Reading a nanobody interface on a DUF302 domain, one mutant at a time

The target is a DUF302 domain-containing protein from Sinorhizobium, and the sequence shown may be one domain of it. The binder is a nanobody, a single antibody domain that reaches its target mainly through three loops, CDR1, CDR2 and CDR3. Both chains are numbered sequentially from their first residue.

Target sequence: MVPSDLENGIASHLSFEQTLARLLHGITRRHLKIFATIDFAADAGSVGMDLRPTAIIIFGNPTIGTHLLQDVQTSALDLPLKVLVYQDSRGEIWITHIDPVTIAERHGLGPEARQAAALMRQLLIELAAEAASR

Starting nanobody: QVQLQESGGGLVQAGGSLRLSCAASGYWSSILLIGWYRQAPGKEREFVAAIFSDGDTDYADSVKGRFTISRDNAKNTVYLQMNSLKPEDTAVYYCAAVLLGRFGGVYWGQGTQVTVSS

Here is the predicted structure of the unmutated complex.
Amino acid sequence: MVPSDLENGIASHLSFEQTLARLLHGITRRHLKIFATIDFAADAGSVGMDLRPTAIIIFGNPTIGTHLLQDVQTSALDLPLKVLVYQDSRGEIWITHIDPVTIAERHGLGPEARQAAALMRQLLIELAAEAASR
Amino acid sequence: QVQLQESGGGLVQAGGSLRLSCAASGYWSSILLIGWYRQAPGKEREFVAAIFSDGDTDYADSVKGRFTISRDNAKNTVYLQMNSLKPEDTAVYYCAAVLLGRFGGVYWGQGTQVTVSS
Repeated sequence: MVPSDLENGIASHLSFEQTLARLLHGITRRHLKIFATIDFAADAGSVGMDLRPTAIIIFGNPTIGTHLLQDVQTSALDLPLKVLVYQDSRGEIWITHIDPVTIAERHGLGPEARQAAALMRQLLIELAAEAASR
Repeated sequence: QVQLQESGGGLVQAGGSLRLSCAASGYWSSILLIGWYRQAPGKEREFVAAIFSDGDTDYADSVKGRFTISRDNAKNTVYLQMNSLKPEDTAVYYCAAVLLGRFGGVYWGQGTQVTVSS
């Protein structure tokens, strides 16, 4: 049984940096907005601690995100979309994310917003697949 | 933070060639990829080509076989060789650099005009 928080994860055949580069490329070529990137390993290093490579990209489409917030404003706790890239203890690189359909269910979003969540799910699957291999 | 300078745009007849340059000042070793995008009047900006720091490349279907992206690490510059140009290639061409780290993000140049006359 795969844990639910790992069901969306896939292994990358590329390095940590090249996996991130391909995710950023895929987001940018789709005219999506990168709100932030967070490099947790660099943050750990700034306080003298070690962390294996771990980074998130926070991104989205403001038009679609606004539709969800107009429905249920507290959904902002789970938005914008985030994709995680990390190296596990065996050196394998992973790409994972929270399923946007689960976010829509958790916040009780209506039918239009749930349709948007399904599109966001497909987007995340496509971005991860493109970033996982050449 | 990185600054990008495009050059090489201009007017060319259909079937001709141009080479665009994107010179990066600062942070070259931190750049994960450099891409070219273009925007024609009244249209959305669209992807053209990208080159990754490991040398891998990606191309839009509309330019495959005609355009070649390359990099020169000694000059911190990426080139877009555009051959067999068509009027539909007329646009402002922008380079974009993608960085990871404390100041990560996507950084855009100012753009260079390419005009292909029939």

No measured affinities lie behind what follows: the structures and the outcomes are all computed predictions.

The site is largely a helical surface that mixes greasy residues (target Leu20, Ala21 and Leu24) with polar and basic ones (target Gln18, Arg22, His25, Thr28 and Arg29), with target His31 and Arg134 in nearby loops. In the starting model, binder Leu32, Leu33 and Phe52 cover target Ala21, and Leu33 and Phe52 also touch target His25. Binder Leu100 meets target Leu20, and Val98 meets target Leu24. Three binder acids, Asp54, Asp56 and Asp58, face the target's arginines. From the framework, Tyr37 and Phe47 lie against target Arg29, and the backbone of Arg45 hydrogen-bonds to target His31. Each mutant below changes the best design so far, called the incumbent.

1. What happens when CDR2 takes Ala50Gln and Asp56Glu while CDR3 takes Val106Asn? The mutant ranks far worse, and the incumbent stays. Ala50 sits just within reach of target His25, Asp56 forms salt bridges with target Arg22 and Arg134, and Val106 lies near target Thr28 and Ile34. The model finds no placement for the mutant that can be trusted, so its new contacts can't be read. Glu56 keeps the negative charge, so loss of charge can't be the explanation, and the three mutations can't be separated.

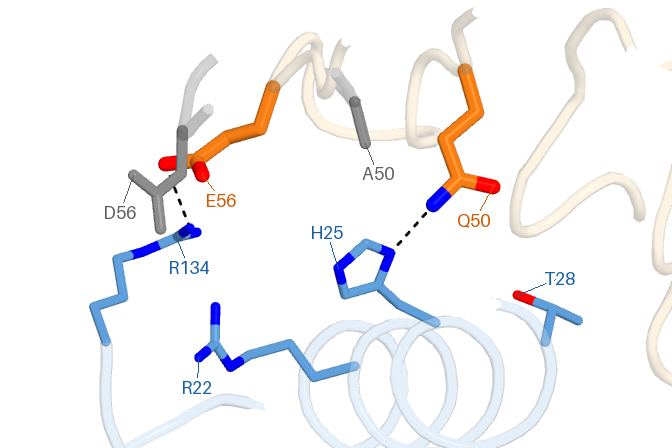
Close-up of Asp56Glu and Ala50Gln, with the old side chains gray, the new ones orange and the target's residues, including Arg22, His25 and Arg134, blue. These views use one predicted model apiece and draw its polar contacts as dashes; only those that persist from model to model count as bonds in the text.

2. Can the binder's central contacts be rebuilt with Leu33Tyr in CDR1 and Phe52Met and Asp58Tyr in CDR2? This is a much poorer predicted binder, and the incumbent is kept. Leu33 covers target Ala21 and His25, Phe52 spans target Ala21, Arg22 and His25, and Asp58 pairs with target Arg29 while hydrogen-bonding to target His25. Again no reliable placement emerges. Tyr58 can't supply the charge that Asp58 offers an arginine, which may contribute, but all three positions change together.

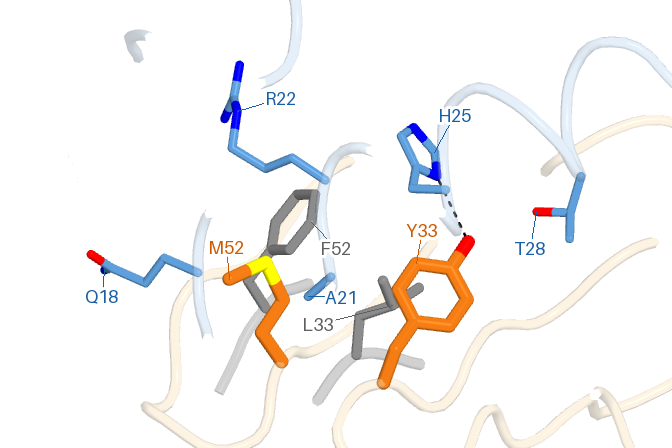
Close-up of Phe52Met and Leu33Tyr near target Ala21, Arg22 and His25.

3. Would two large aromatics in CDR2, Ala50Phe and Asp56Tyr, fare differently? Predicted affinity falls sharply, and the incumbent doesn't change. Small Ala50 only grazes target His25, whereas Asp56 bridges target Arg22 and Arg134. The mutant's position on the target is too uncertain to interpret. One plausible reading is that Phe50 is too bulky for a spot now filled by alanine, but the loss of Asp56's charge is an equally open explanation.

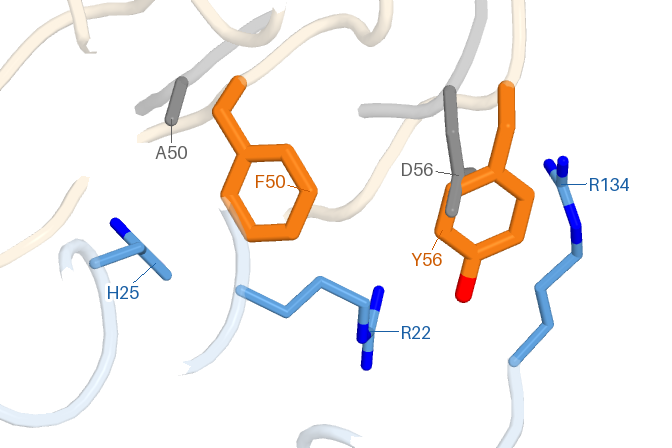
Close-up of Asp56Tyr and Ala50Phe near target Arg22, His25 and Arg134.

4. Now one mutation falls in each loop: Leu32Gln in CDR1, Asp56Gly in CDR2 and Leu100Phe in CDR3. Better or worse? The mutant ranks better and becomes the incumbent. Leu100 touched only target Leu20; Phe100 also covers target Thr37, Ile38, Asp39 and Ala55, and the backbone of neighboring Gly101 gains a hydrogen bond to target Thr37. Gln32 keeps target Ala21 and adds Leu24. Gly56 gives up both salt bridges and hardly meets target Arg22. The larger aromatic surface at 100 probably outweighs that loss, though no single mutation is isolated.

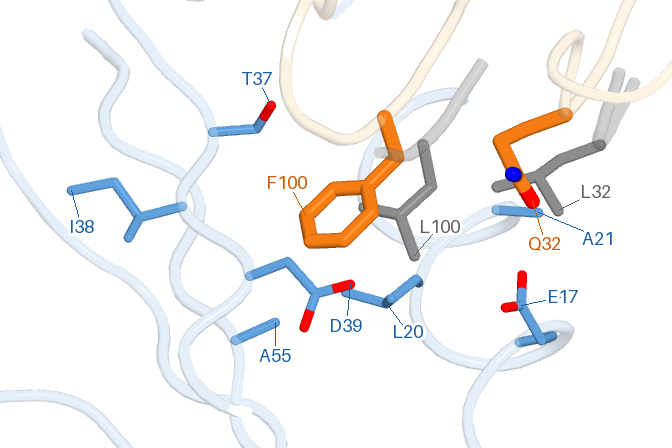
Close-up of Leu100Phe and Leu32Gln, with target Leu20, Ala21, Thr37, Ile38, Asp39 and Ala55 among the residues drawn.

5. With Phe100 in place, what do Leu33Ile in CDR1, Gly56Val in CDR2 and Gly101Tyr in CDR3 do? The mutant ranks worse, and the incumbent holds. Ile33 actually broadens its packing from target His25 to Ala21 and Arg22 as well, and Val56 still makes only marginal contact. Tyr101, however, no longer makes the backbone hydrogen bond to target Thr37. Elsewhere, Asp54 loses its hydrogen bond to target Gln18, and Phe52 and Phe100 each lose a neighbor. Those losses may outweigh the gains at 33.

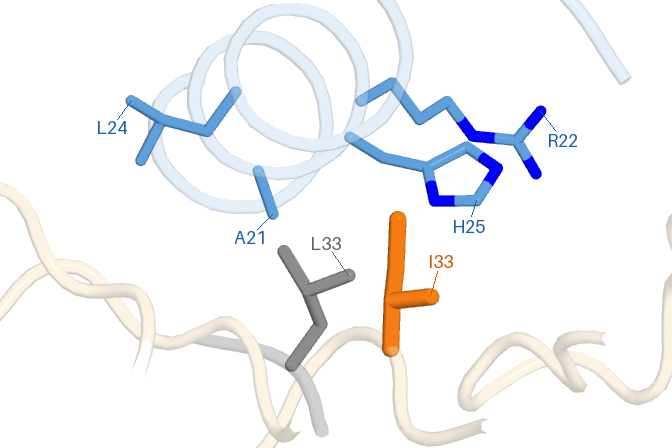
Close-up of Leu33Ile near target Ala21, Arg22, Leu24 and His25.

6. Suppose three positions turn small or polar: Leu33Ser in CDR1, Ala50Asn in CDR2 and Phe100Asn in CDR3. How does the binder respond? It is a far poorer predicted binder, and the incumbent remains. Ser33 loses target His25, Asn50 makes no lasting contact, and Asn100 only brushes target Glu17 and Leu20 where Phe100 had covered a broad patch. The whole nanobody shifts on the target, and Gly101's hydrogen bond goes too. Losing greasy surface at 33 and 100 is a likely cause, with the shares unknown.

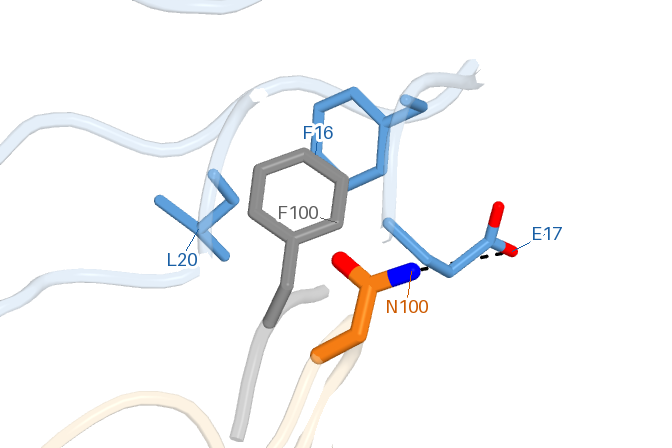
Close-up of Phe100Asn near target Phe16, Glu17 and Leu20, with the old binder laid onto the new pose.

7. What if the mutations are conservative: Leu33Val in CDR1, with Phe52Tyr and Asp54Glu in CDR2? Predicted affinity still falls, and the incumbent stays. Val33 packs on target Ala21 as well as His25. Tyr52 keeps target Arg22 and His25 but lets go of Ala21. Asp54 had hydrogen-bonded to target Gln18 and paired with target Arg22 and Arg134; Glu54 keeps only the Arg22 pairing. The longer acid seems to suit this spot less well, although Tyr52 and the lost Gly101 hydrogen bond may matter too.

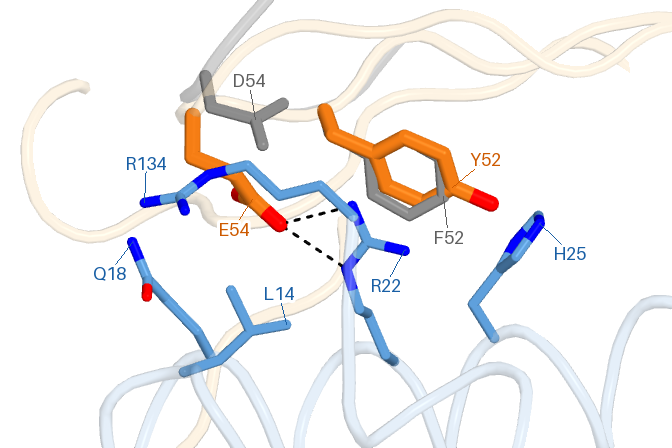
Close-up of Asp54Glu and Phe52Tyr near target Gln18, Arg22, His25 and Arg134, with the old binder laid onto the new pose.

8. Two glycines now gain side chains, Gly56Asn in CDR2 and Gly104Ala in CDR3. Do the extra atoms help? The mutant ranks worse, so the incumbent is unchanged. Both new side chains do find partners: Asn56 packs on target Arg134, and Ala104 on target Thr37. Yet Asp54 loses its salt bridge with target Arg22, and Phe100 loses target Ile38. A charged pairing traded for light contacts is a reasonable, unproven explanation.

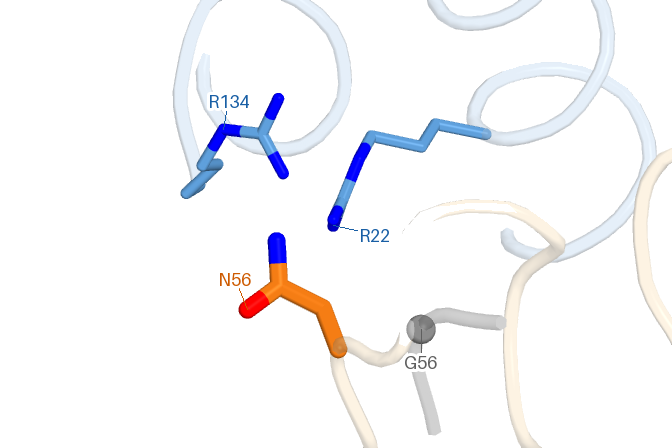
Close-up of Gly56Asn near target Arg22 and Arg134.

9. Where does a mix of Leu33Phe in CDR1, Asp58Pro in CDR2 and Val106Thr in CDR3 land? Far below the incumbent in predicted affinity, so nothing is carried forward. Before the change, Leu33 packs on target His25, Val106 packs on target Thr28, and Asp58 binds target His25 and Arg29. Afterward the model can't place the binder with confidence. Proline carries no charge for target Arg29, so Asp58Pro is a natural suspect, but this mutant alone can't settle it.

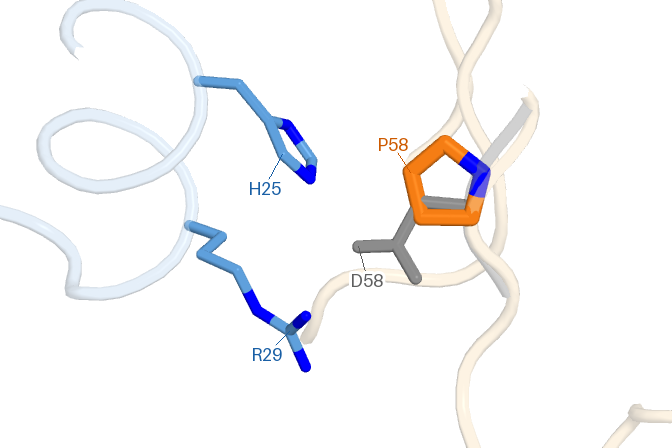
Close-up of Asp58Pro near target His25 and Arg29, with the variant laid onto the earlier design's pose.

10. And Val106Thr by itself, in CDR3? Alone, it ranks better and becomes the incumbent. Val106 only packs on target Thr28; Thr106 keeps that packing and adds a hydrogen bond to the same residue, while binder Val98 also comes to rest on target Thr28. A small polar side chain facing another threonine is a sensible match. Because the mutation stands alone, the gain belongs to it, and the failure of the previous mutant must involve Leu33Phe, Asp58Pro or both.

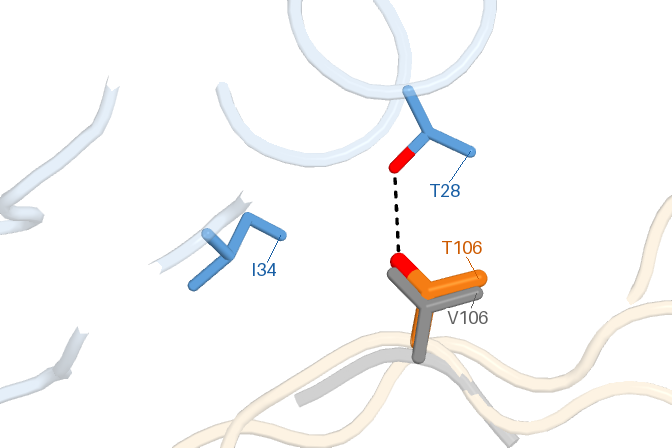
Close-up of Val106Thr near target Thr28 and Ile34.

11. Next come two neighbors in CDR1, Leu33Val and Ile34Met. Is the pair an improvement? Yes, the mutant is a better predicted binder and the new incumbent. Val33 packs on target Ala21 and His25, where Leu33 reached only His25. Residue 34 has no steady target contact before or after, so any effect of Met34 would have to be indirect. Asp54 also packs more closely on target Gln18. The shorter side chain at 33 may fit better here, but the two mutations aren't separated.

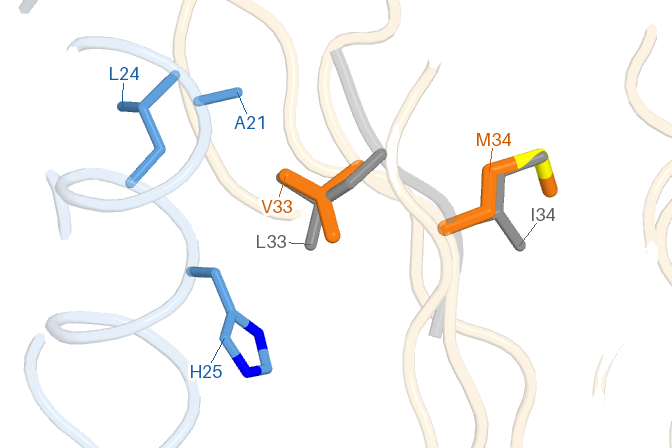
Close-up of Leu33Val and Ile34Met near target Ala21, Leu24 and His25.

12. What becomes of the interface with Phe52His and Asp58Glu in CDR2 and Phe100Leu in CDR3? The mutant ranks far worse, leaving the incumbent in place. The old Phe52 covers target Ala21, Arg22 and His25; Asp58 engages target His25 and Arg29; Phe100 spans target Leu20, Thr37, Ile38, Asp39 and Ala55. No dependable pose replaces them. Two aromatic surfaces and a well-paired acid change together, so the blame can't be divided.

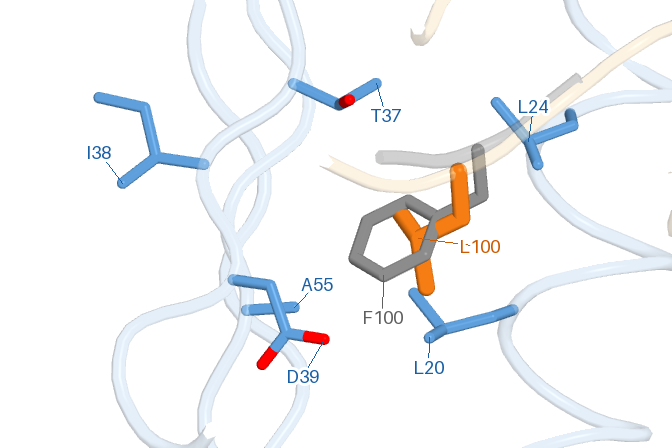
Close-up of Phe100Leu, with target Leu20, Leu24, Thr37, Ile38, Asp39 and Ala55 drawn.

13. Does the binder tolerate leucine at both CDR1 position 33 and CDR3 position 100, through Val33Leu and Phe100Leu? Predicted affinity drops by a large margin, and the incumbent survives. Leu33 loses target Ala21. Leu100 touches target Glu17 and Leu20 but leaves Thr37, Ile38, Asp39 and Ala55 uncovered. Phe52 also loses target Ala21, and Asp54 its hydrogen bond to Gln18. The smaller, non-aromatic side chain at 100 is probably a major part of the cost, though Leu33 may add to it.

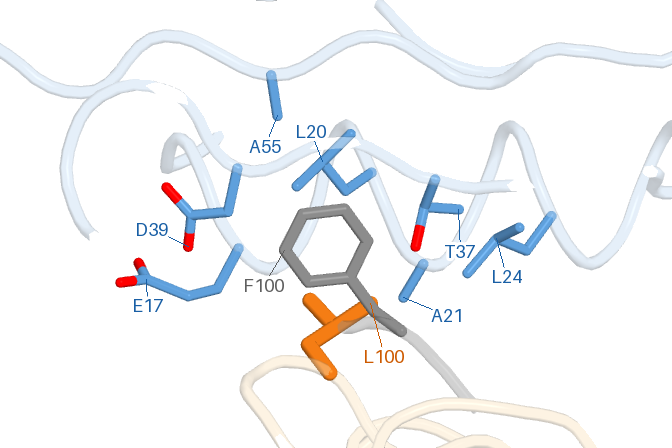
Close-up of Phe100Leu, with target Glu17, Leu20, Thr37, Asp39 and Ala55 among the residues drawn.

14. How does CDR2 cope with Phe52Trp, Asp54Tyr and Asp58Glu at once? Very poorly: the mutant falls far behind the incumbent, which is retained. Phe52 had packed on target Ala21, Arg22 and His25, Asp54 had held target Gln18 and Arg22, and Asp58 had held target His25 and Arg29. The mutant has no pose firm enough to read. Tyr54 removes a negative charge facing target Arg22, a plausible harm, but the contacts can't show which mutation does the damage.

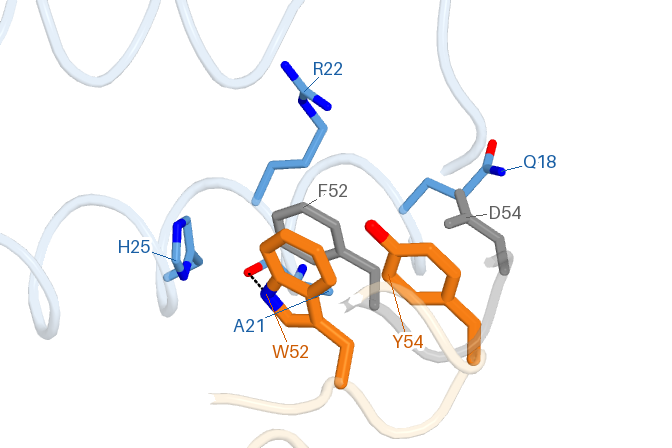
Close-up of Phe52Trp and Asp54Tyr near target Gln18, Ala21, Arg22 and His25.

15. Consider Tyr59Gln in CDR2 with two new acids in CDR3, Phe100Glu and Gly101Asp. What is the result? A much poorer predicted binder, so the incumbent stands. Residue 59 grazes target Arg29 either way. Glu100 touches only target Glu17, and Asp101 loses the backbone hydrogen bond to target Thr37. The nanobody shifts, and Asp54 gives up its hydrogen bond to Gln18. Placing an acid beside target Glu17, another acid, is likely unfavorable, on top of the lost aromatic packing.

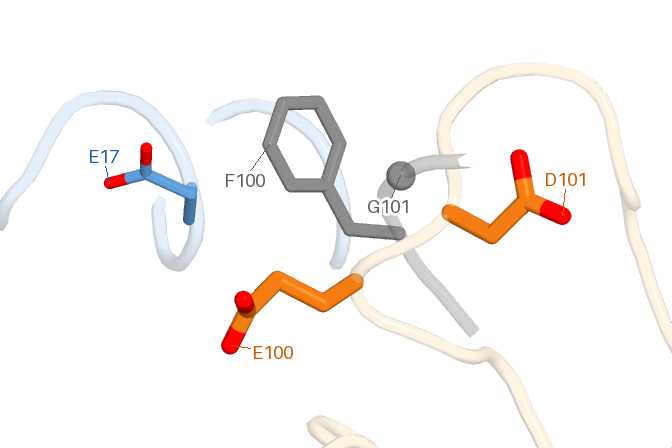
Close-up of Phe100Glu and Gly101Asp near target Glu17, with the old binder laid onto the new pose.

16. Target Glu17 is a negative neighbor, so what follows from Ser29Asp and Gln32Tyr in CDR1 with Ser53Lys in CDR2? The mutant ranks better and becomes the incumbent. Gln32 packs on target Ala21 and Leu24; Tyr32 keeps both and adds Glu17 and Leu20. Ser53 has no steady partner, whereas Lys53 forms a salt bridge with Glu17. Asp29 touches nothing on the target. A positive charge opposite Glu17 and a broader aromatic at 32 both make chemical sense, but their shares are unknown.

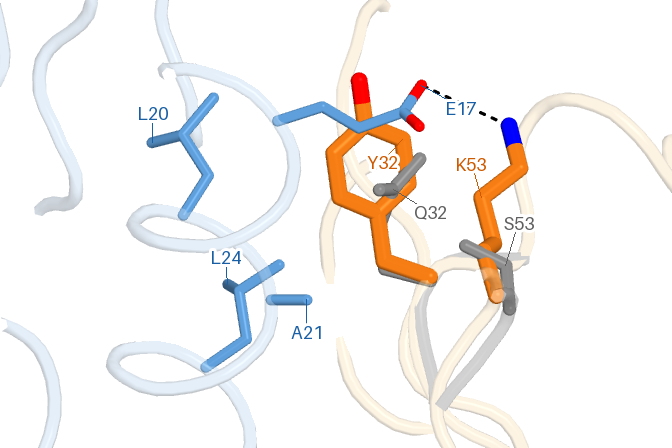
Close-up of Gln32Tyr and Ser53Lys near target Glu17, Leu20, Ala21 and Leu24.

17. If one positive charge can meet Glu17, what about more in CDR3, with Leu99Asp, Phe100Arg and Gly104Lys? Predicted affinity falls steeply, and the incumbent keeps its place. Arg100 does form salt bridges with target Glu17 and Asp39, but the packing of Phe100 on target Leu20, Thr37 and Ala55 disappears. Lys53 loses its bridge to Glu17, and Gly101 its hydrogen bond to Thr37. Asp99 and Lys104 make only glancing contacts. New charge pairs apparently don't repay what is lost, though the mutations remain entangled.

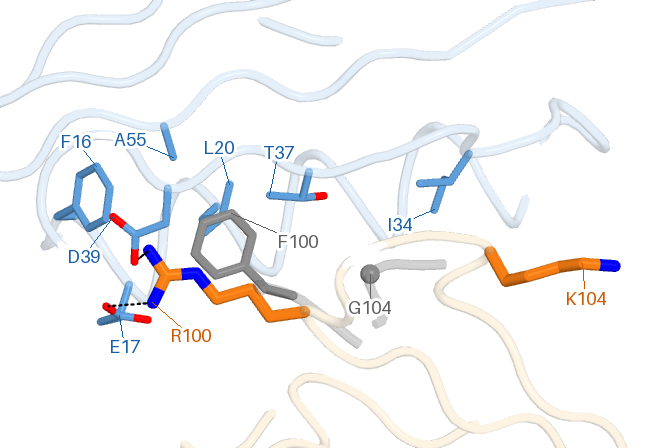
Close-up of Phe100Arg and Gly104Lys, with target Glu17, Leu20, Ile34, Thr37, Asp39 and Ala55 among the residues drawn.

18. Finally, what do Val33Leu in CDR1, Asp58Glu in CDR2 and Gly104Glu in CDR3 bring? The mutant ranks far worse, and the incumbent stays. Leu33 again loses target Ala21. Glu58 keeps both its hydrogen bond to target His25 and its salt bridge with target Arg29, but not its packing on His25. Glu104 makes only slight contact. Asp54, itself unmutated, loses its salt bridges with target Arg22 and Arg134. These losses fit the direction of the result, but don't fully explain its size.

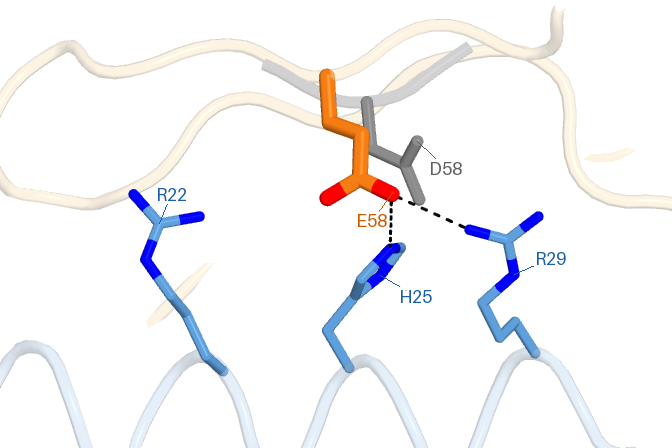
Close-up of Asp58Glu near target Arg22, His25 and Arg29.

The best design overall is therefore the mutant that brought in Asp29, Tyr32 and Lys53, and it ranks far better than the starting nanobody.

Final nanobody: QVQLQESGGGLVQAGGSLRLSCAASGYWDSIYVMGWYRQAPGKEREFVAAIFKDGGTDYADSVKGRFTISRDNAKNTVYLQMNSLKPEDTAVYYCAAVLFGRFGGTYWGQGTQVTVSS

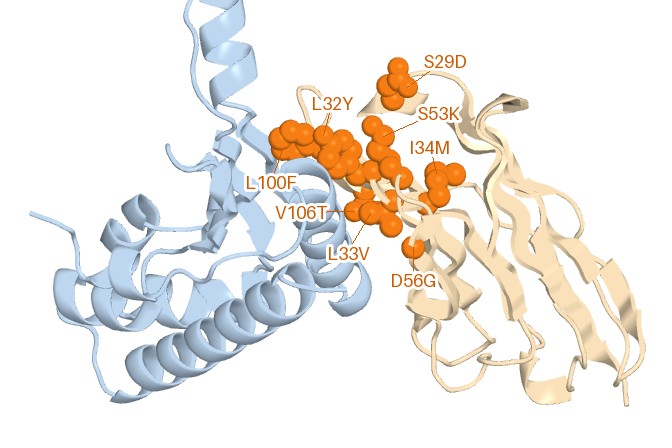
The whole final complex, with the target pale blue, the binder pale orange and the side chains that differ from the start shown as orange spheres.

What does this target want from a binder? The predictions favor a broad aromatic at CDR3 position 100, lying over target Leu20, Thr37, Asp39 and Ala55. Every mutant that replaces Phe100 with leucine, asparagine, glutamate or arginine ranks far worse, always alongside other mutations. Next to it, Gly101 is best left alone, since its backbone meets target Thr37 and both replacements tried come with a loss. Threonine at 106 has the clearest support, because it was tested alone.

In CDR1, Tyr32 suits the patch formed by target Glu17, Leu20, Ala21 and Leu24, and a compact greasy residue, valine, looks favorable at 33 against target Ala21 and His25. In CDR2, the predictions favor keeping Phe52 over target Ala21, Arg22 and His25, and aspartates at 54 and 58 for the target's basic residues. Even glutamate appears only in mutants that rank lower at those two positions. Lys53 offers a matching charge to target Glu17.

What should be avoided is an acid near target Glu17, polar or charged replacements for Phe100, and probably bulk at Ala50 or side chains at Gly104. Position 56 can apparently do without its acid, since glycine there belongs to an improved design. Apart from Thr106, these lessons rest on mutations made in groups, so each is a strong hint to test, not a settled rule.